Biochemist: The surface this nanobody covers on SpoIVB peptidase takes in strands, loops and helical stretches. Numbering runs sequentially along each chain, not by an antibody scheme.

The target: MASDGEVHTGKAVILSNIDGDETKEYEIEILKLMPDARDGRDMLIRITDAGLLAKTGGIVQGMSGSPILQNGKIVGAVTHVLVNNPAEGYGILISNMLDEVLPNVTENAS

The starting nanobody: QVQLVETGGGLVQPGGSLRLSCTASGFTVGINVMTWYRQAPGKQRELVAVIIPLIDKTNYTDSVRGRFTISRDNTKNMVYLQMNSLKPEDTAVYYCNVFFDDSWGQGTQVTVSS

In silico complex, binder last:
Amino acid sequence: MASDGEVHTGKAVILSNIDGDETKEYEIEILKLMPDARDGRDMLIRITDAGLLAKTGGIVQGMSGSPILQNGKIVGAVTHVLVNNPAEGYGILISNMLDEVLPNVTENAS
Amino acid sequence: QVQLVETGGGLVQPGGSLRLSCTASGFTVGINVMTWYRQAPGKQRELVAVIIPLIDKTNYTDSVRGRFTISRDNTKNMVYLQMNSLKPEDTAVYYCNVFFDDSWGQGTQVTVSS
């Protein structure tokens, strides 16, 4: 949907069904773009939705993989939430999900 | 609670096919970005395939591109991995997951051996 040049900092939404069975849009802000990160941290995002902040304090762990939309186009997906700062988290750009080289999950090699 | 159960693995000869299934609960397959991973003995878990349901787009790691197909069935809340032209190097435990989630099921063993 969105190319790298169409994604910018500023207002966006995440699409999630974490509050019941219905899919809802929650307001966020893209604070920073880091398109060369290669670890799924291409965007720093902040929850600005007052209802979600009041209910959860921010991003909860069940929101991984939730689509991020800007100007009616999918721009990425939520990848990681910050436990110590629950109003902020990371997202991956859609272009990096569709790149020929997929990012790896980093875990212990034991 | 998010739960993912993988099935469909088995022993198959090189050149054979298998279809893996992933049953999801605690979220809706039609929204979240879904993935398949695999972990071969002595190796790190690697991302194999991704599906972005809202735009119906998929991507694959190079070693499986053209041979594997990720798909979904929203009415059953299931994700599939169709694996064709299987090779011995595809031998691994296969896991489905929500993209970058840290909760894992038990996986399903795929063994490709002559």

Structural biologist: Every structure and binding effect here is a computational prediction, with no measurement behind it.

Biochemist: The binder's Phe100, in CDR3, rests against target Asp39, Gly40 and Thr79. Before I put Phe100Gln on the order sheet, does it hurt binding?

Structural biologist: Yes, predicted binding suffers badly. The mutant can't be placed reliably, but a flexible amide is probably a poor replacement for the ring's flat packing surface.

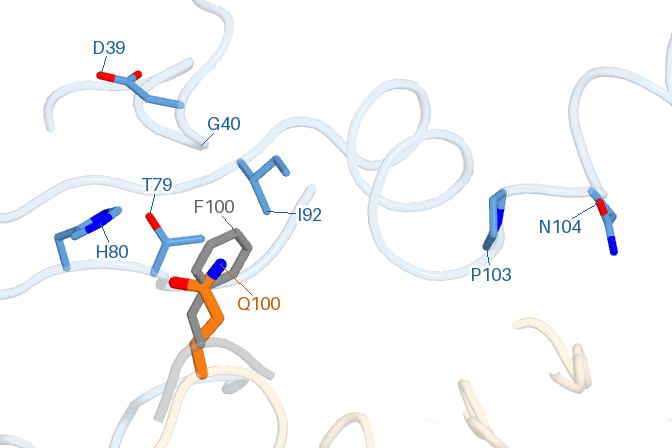
Phe100Gln, with the old side chain gray, the new one orange, and target residues including Asp39, Gly40 and Thr79 blue. Only one of the repeated predictions is pictured each time, with dashes for its possible hydrogen bonds; the description keeps to bonds found in a majority of the models.

Biochemist: Phe100Lys replaces the same ring beside target Asp39. Would you keep it or drop it?

Structural biologist: Drop it; modelled binding suffers. Its position is uncertain, but any attraction to Asp39 apparently fails to repay the lost ring.

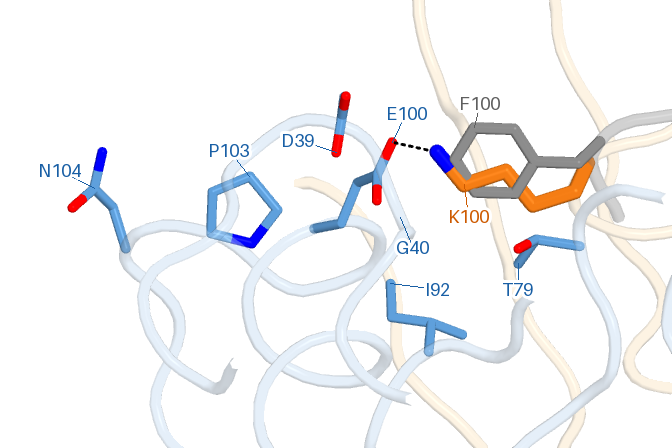
Phe100Lys near target Asp39, Gly40 and Thr79.

Biochemist: Ile55, in CDR2, contacts target Met1, Ile74 and Ile94. Is Ile55Met a downgrade from the current lead?

Structural biologist: Yes, a predicted downgrade. No dependable geometry emerges; perhaps this hydrophobic patch prefers a compact, branched side chain to a longer, floppier one.

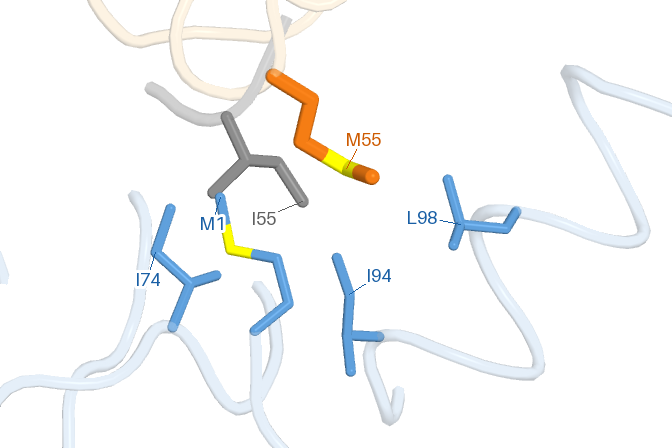
Ile55Met with target Met1, Ile74 and Ile94.

Biochemist: Asn32, in CDR1, hydrogen-bonds to the backbone of target Ser64 and lies against Gly65. Would I regret ordering Asn32Leu?

Structural biologist: Probably; computed binding gets worse. The new contacts are unresolved, but leucine may cover polar backbone groups that would rather meet water or a polar side chain.

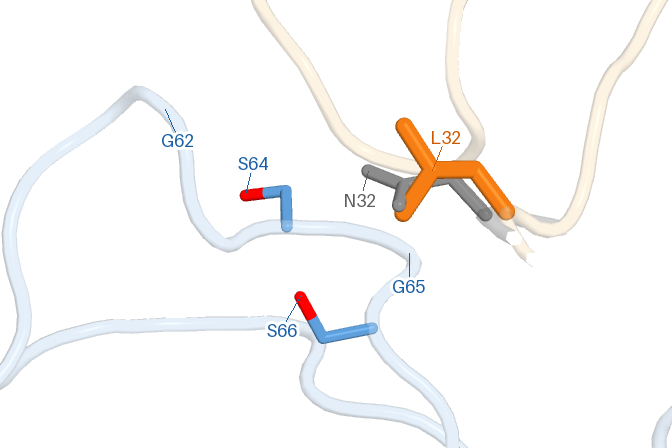
Asn32Leu beside target Ser64 and Gly65.

Biochemist: CDR2's Thr58 only grazes target Leu98, while binder Phe100 meets target Asp39, Gly40 and Thr79. Does Thr58Leu+Phe100Asp push affinity up or down?

Structural biologist: Far down, in the prediction, leaving no trustworthy arrangement. Swapping the ring for a negative charge near Asp39 is a plausible cause, though the substitutions can't be judged separately.

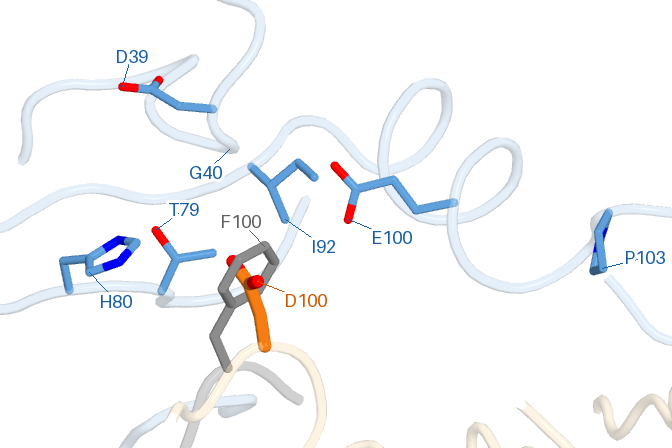
Phe100Asp near target Asp39, Gly40 and Thr79.

Biochemist: CDR2's Leu54 sits on target Leu15 and Pro67, and binder Thr58 skims target Leu98. Before I order Leu54Lys+Thr58Ala, does it hurt binding?

Structural biologist: Yes, binding is expected to suffer. Without a reliable structure, I can only suggest that lysine's charge suits that nonpolar patch poorly; the alanine may contribute too.

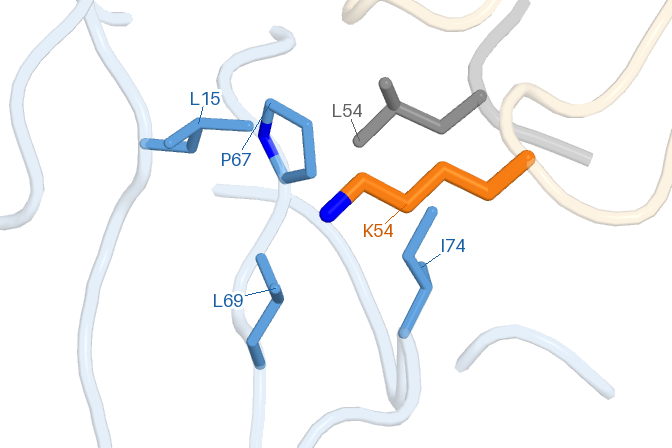
Leu54Lys with target Leu15, Pro67 and Ile74.

Biochemist: Phe100Trp enlarges the binder's ring against target Asp39, Gly40 and Thr79. Keep or drop?

Structural biologist: Drop it; predicted binding weakens. Where the indole settles is unclear, but aromaticity alone seems insufficient, and phenylalanine's size and shape probably matter.

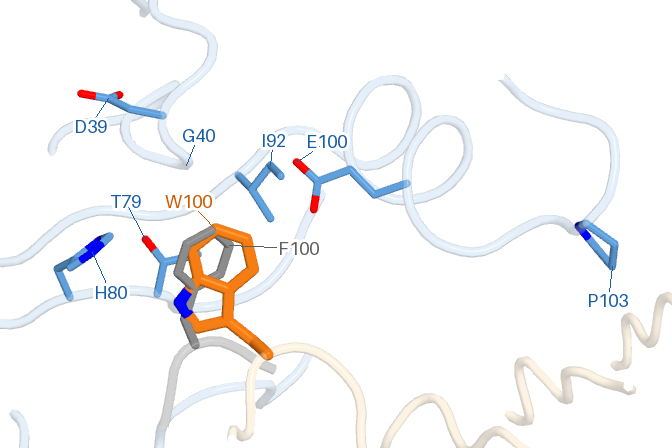
Phe100Trp near target Asp39, Thr79 and His80.

Biochemist: Back to binder Leu54, on target Leu15 and Pro67. Should Leu54Ile count as a downgrade?

Structural biologist: No, the prediction is essentially a lateral move, so leucine stays. Isoleucine keeps Pro67 and trades Leu15 for target Ile74, apparently an even exchange of hydrophobic contact.

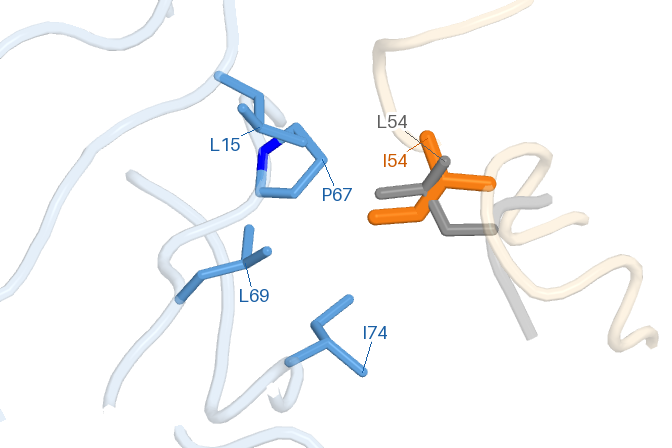
Leu54Ile with target Leu15, Pro67 and Ile74.

Biochemist: CDR2's Ile52 nestles against Ile94, Met97 and Leu98 on a target helix. Is Ile52Trp something I'd regret ordering?

Structural biologist: Probably; modelled binding gets worse. The fit can't be pinned down, but tryptophan may be too bulky for a space isoleucine already fills.

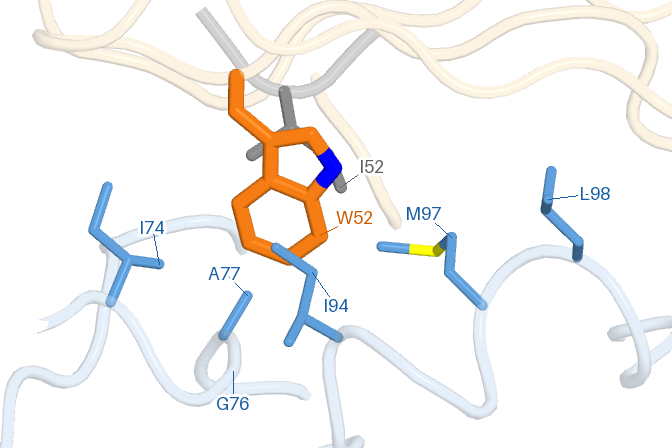
Ile52Trp beside target Ile94, Met97 and Leu98.

Biochemist: CDR1's Val33 hydrogen-bonds to target Gly65, backbone to backbone, and presses against both Gly65 and Met97. Does Val33Thr move affinity up or down?

Structural biologist: Down, as computed, with the contacts left uncertain. Threonine has nearly valine's shape, so the likely cost is putting a hydroxyl beside nonpolar Met97.

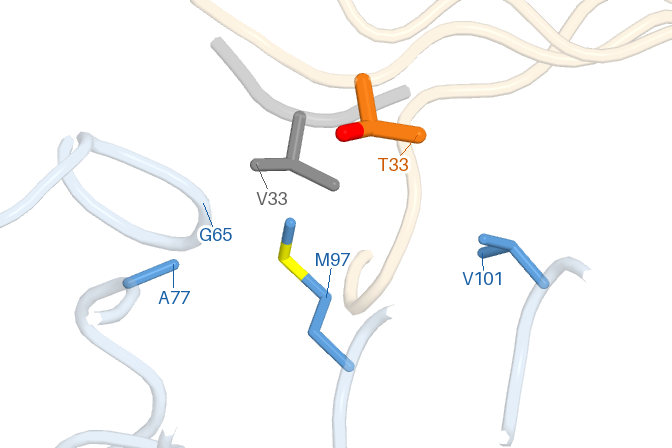
Val33Thr with target Gly65 and Met97.

Biochemist: CDR2's Val50 hardly reaches target Met97 and Leu102. Before Val50Leu goes on the order sheet, does it hurt binding?

Structural biologist: No, it's actually predicted to help, and this mutant becomes the current lead. Leucine sits against both residues, its extra carbon probably filling a gap. Elsewhere, binder Ile31 shifts from target Leu15 and Pro67 to Ser16, and binder Tyr37 loses target Val105.

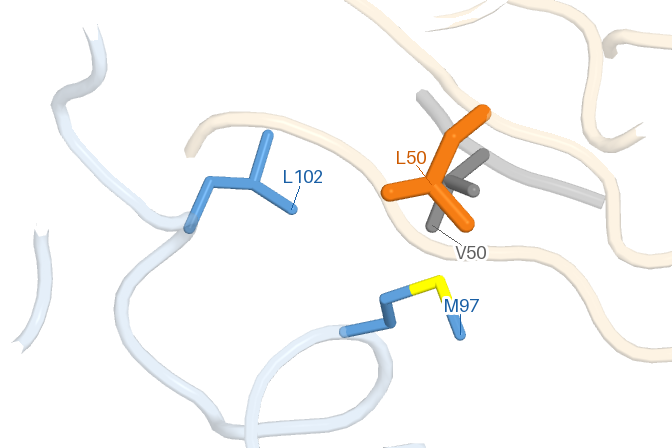
Val50Leu beside target Met97 and Leu102.

Biochemist: In that lead, binder Phe27 has no lasting target contact, and Asn32 still bonds to target Ser64's backbone. Would you keep Phe27Leu+Asn32Asp?

Structural biologist: Either way; computed binding doesn't shift, so neither is carried forward. Aspartate stays against target Gly65 but loses the hydrogen bond, while binder Ile31 returns from target Ser16 to Pro67. Staying polar may matter more than that bond, unless the other changes compensate.

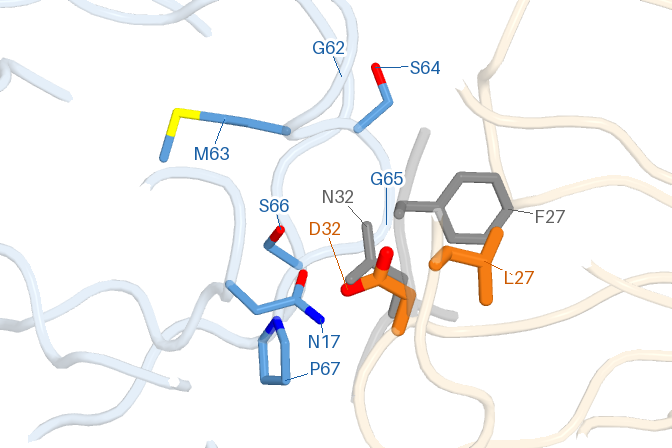
Phe27Leu+Asn32Asp with target Gly62, Ser64 and Gly65.

Biochemist: CDR1's Thr28 hydrogen-bonds to target Asn17. Is Thr28Asn a downgrade from the current lead?

Structural biologist: No, it's modelled as a lateral move, and threonine stays. Asparagine merely brushes Asn17, but binder Phe27 and Phe99 pick up target Gly62 and Val105 respectively, possibly offsetting the loss.

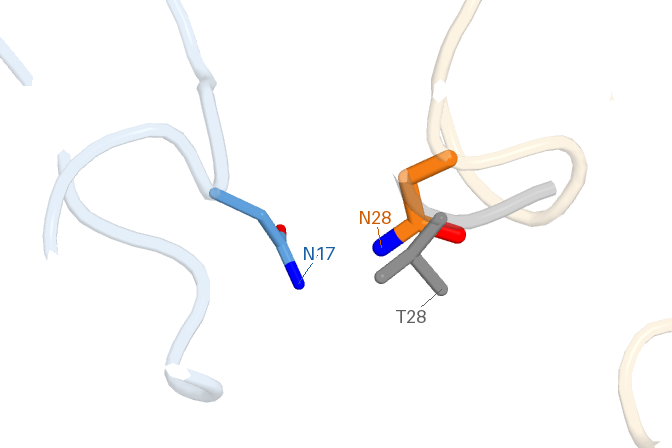
Thr28Asn beside target Asn17.

Biochemist: Asn32Gln lengthens the binder side chain that bonds to target Ser64 and touches Gly65. Would I regret ordering it?

Structural biologist: No, it improves predicted binding and joins Val50Leu in the current lead. Glutamine hydrogen-bonds to the backbones of target Gly62 and Ser64 and lies along Gly65 and Ser66. Its extra reach presumably lets the amide engage more backbone. Meanwhile binder Ile31 moves from target Ser16 to Leu15 and Pro67, binder Leu47 gains target Val105, and binder Ile55 loses target Ile94.

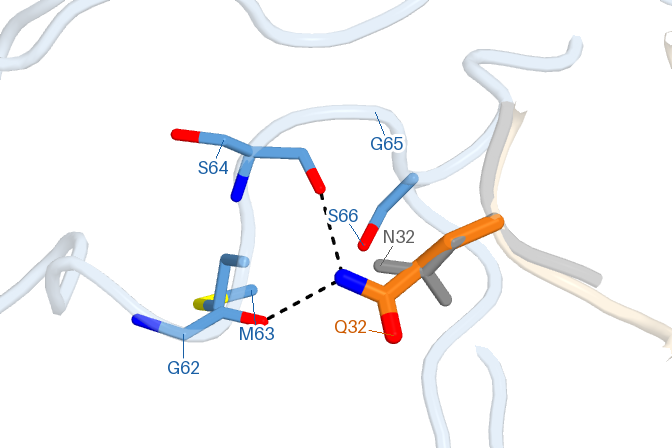
Asn32Gln with target Gly62, Ser64, Gly65 and Ser66.

Biochemist: Binder Thr58 still has only glancing contact with target Leu98. Which way does Thr58Pro push affinity?

Structural biologist: Sharply down, by prediction. Proline grazes Leu98 just as lightly, so local contacts don't explain it. Its ring restricts the backbone and removes an amide hydrogen, which could distort the nanobody. Among other distant shifts, binder Gln32 loses its bond to target Ser64.

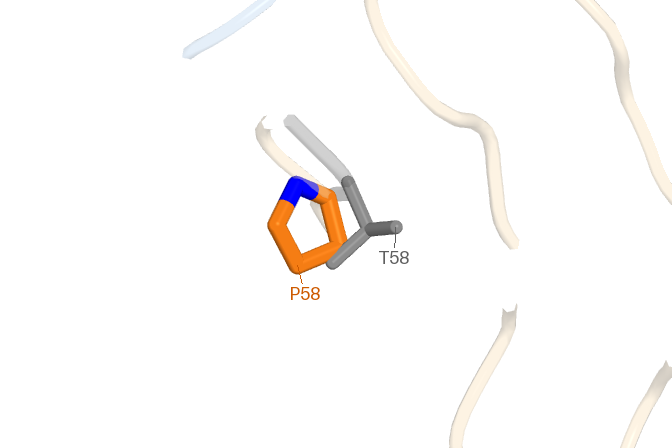
Thr58Pro, with no target residue close enough to be drawn.

Biochemist: In the current lead's CDR3, Phe99 contacts target Ile92 and Met97 and shares a backbone hydrogen bond with Gly65. Binder Asp101 scarcely meets target Gln61 and Ser64. Keep or drop Phe99Leu+Asp101Gly?

Structural biologist: Keep it; modelled binding improves, and both enter the current lead. Leucine retains only Met97, and glycine just skims Ser64, so their own contacts don't explain the gain. Elsewhere, binder Phe27 meets target Gly62, binder Thr28 bonds to target Asn17, and binder Gln44 reaches target Thr106. A less bulky, more flexible loop might let the nanobody settle better, but neither substitution can take the credit alone.

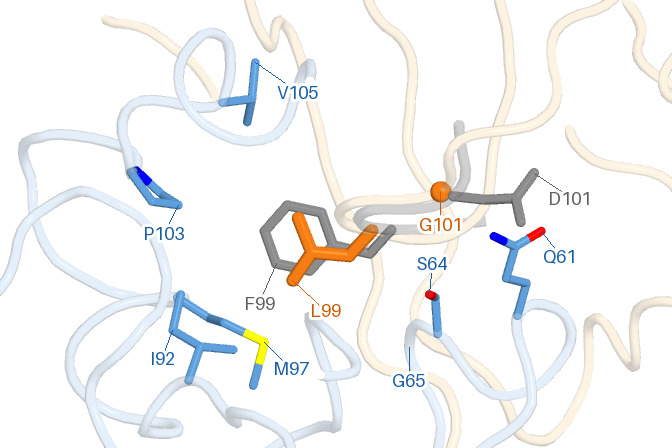
Phe99Leu+Asp101Gly with target Gln61, Ser64, Ile92 and Met97.

Biochemist: Which design comes out best overall?

Structural biologist: Val50Leu+Asn32Gln+Phe99Leu+Asp101Gly, which is predicted to bind far better than the start and has a confidently modelled interface.

Its sequence: QVQLVETGGGLVQPGGSLRLSCTASGFTVGIQVMTWYRQAPGKQRELVALIIPLIDKTNYTDSVRGRFTISRDNTKNMVYLQMNSLKPEDTAVYYCNVLFGDSWGQGTQVTVSS

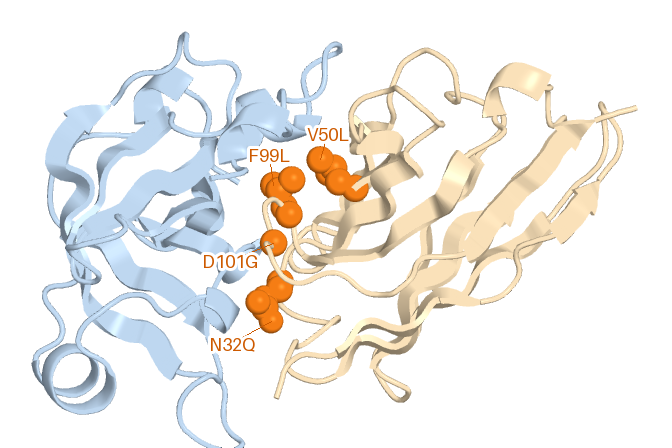
The final complex, target pale blue and binder pale orange, with side chains that differ from the start as orange spheres.

Biochemist: So what does this target want from a binder?

Structural biologist: The predictions favor medium-sized aliphatic side chains on its hydrophobic surfaces. Binder Val33, Leu50, Ile52 and Leu99 gather around target Met97, Ile55 covers target Met1 and Ile94, and either leucine or isoleucine serves at binder position 54, by target Pro67. Position 100 favors phenylalanine against target Asp39, Gly40 and Thr79.

The target's backbone at Gly62 and Ser64 favors a polar partner with reach, best supplied here by Gln32. Binder Asn59 and Arg65 also bond to target backbone, though no mutant tests them, and glycine at 101 is supported only alongside Leu99.

The predictions argue against polar, charged or larger replacements for Phe100, leucine at 32, threonine at 33, tryptophan at 52, methionine at 55, proline at 58 and, less certainly, lysine at 54.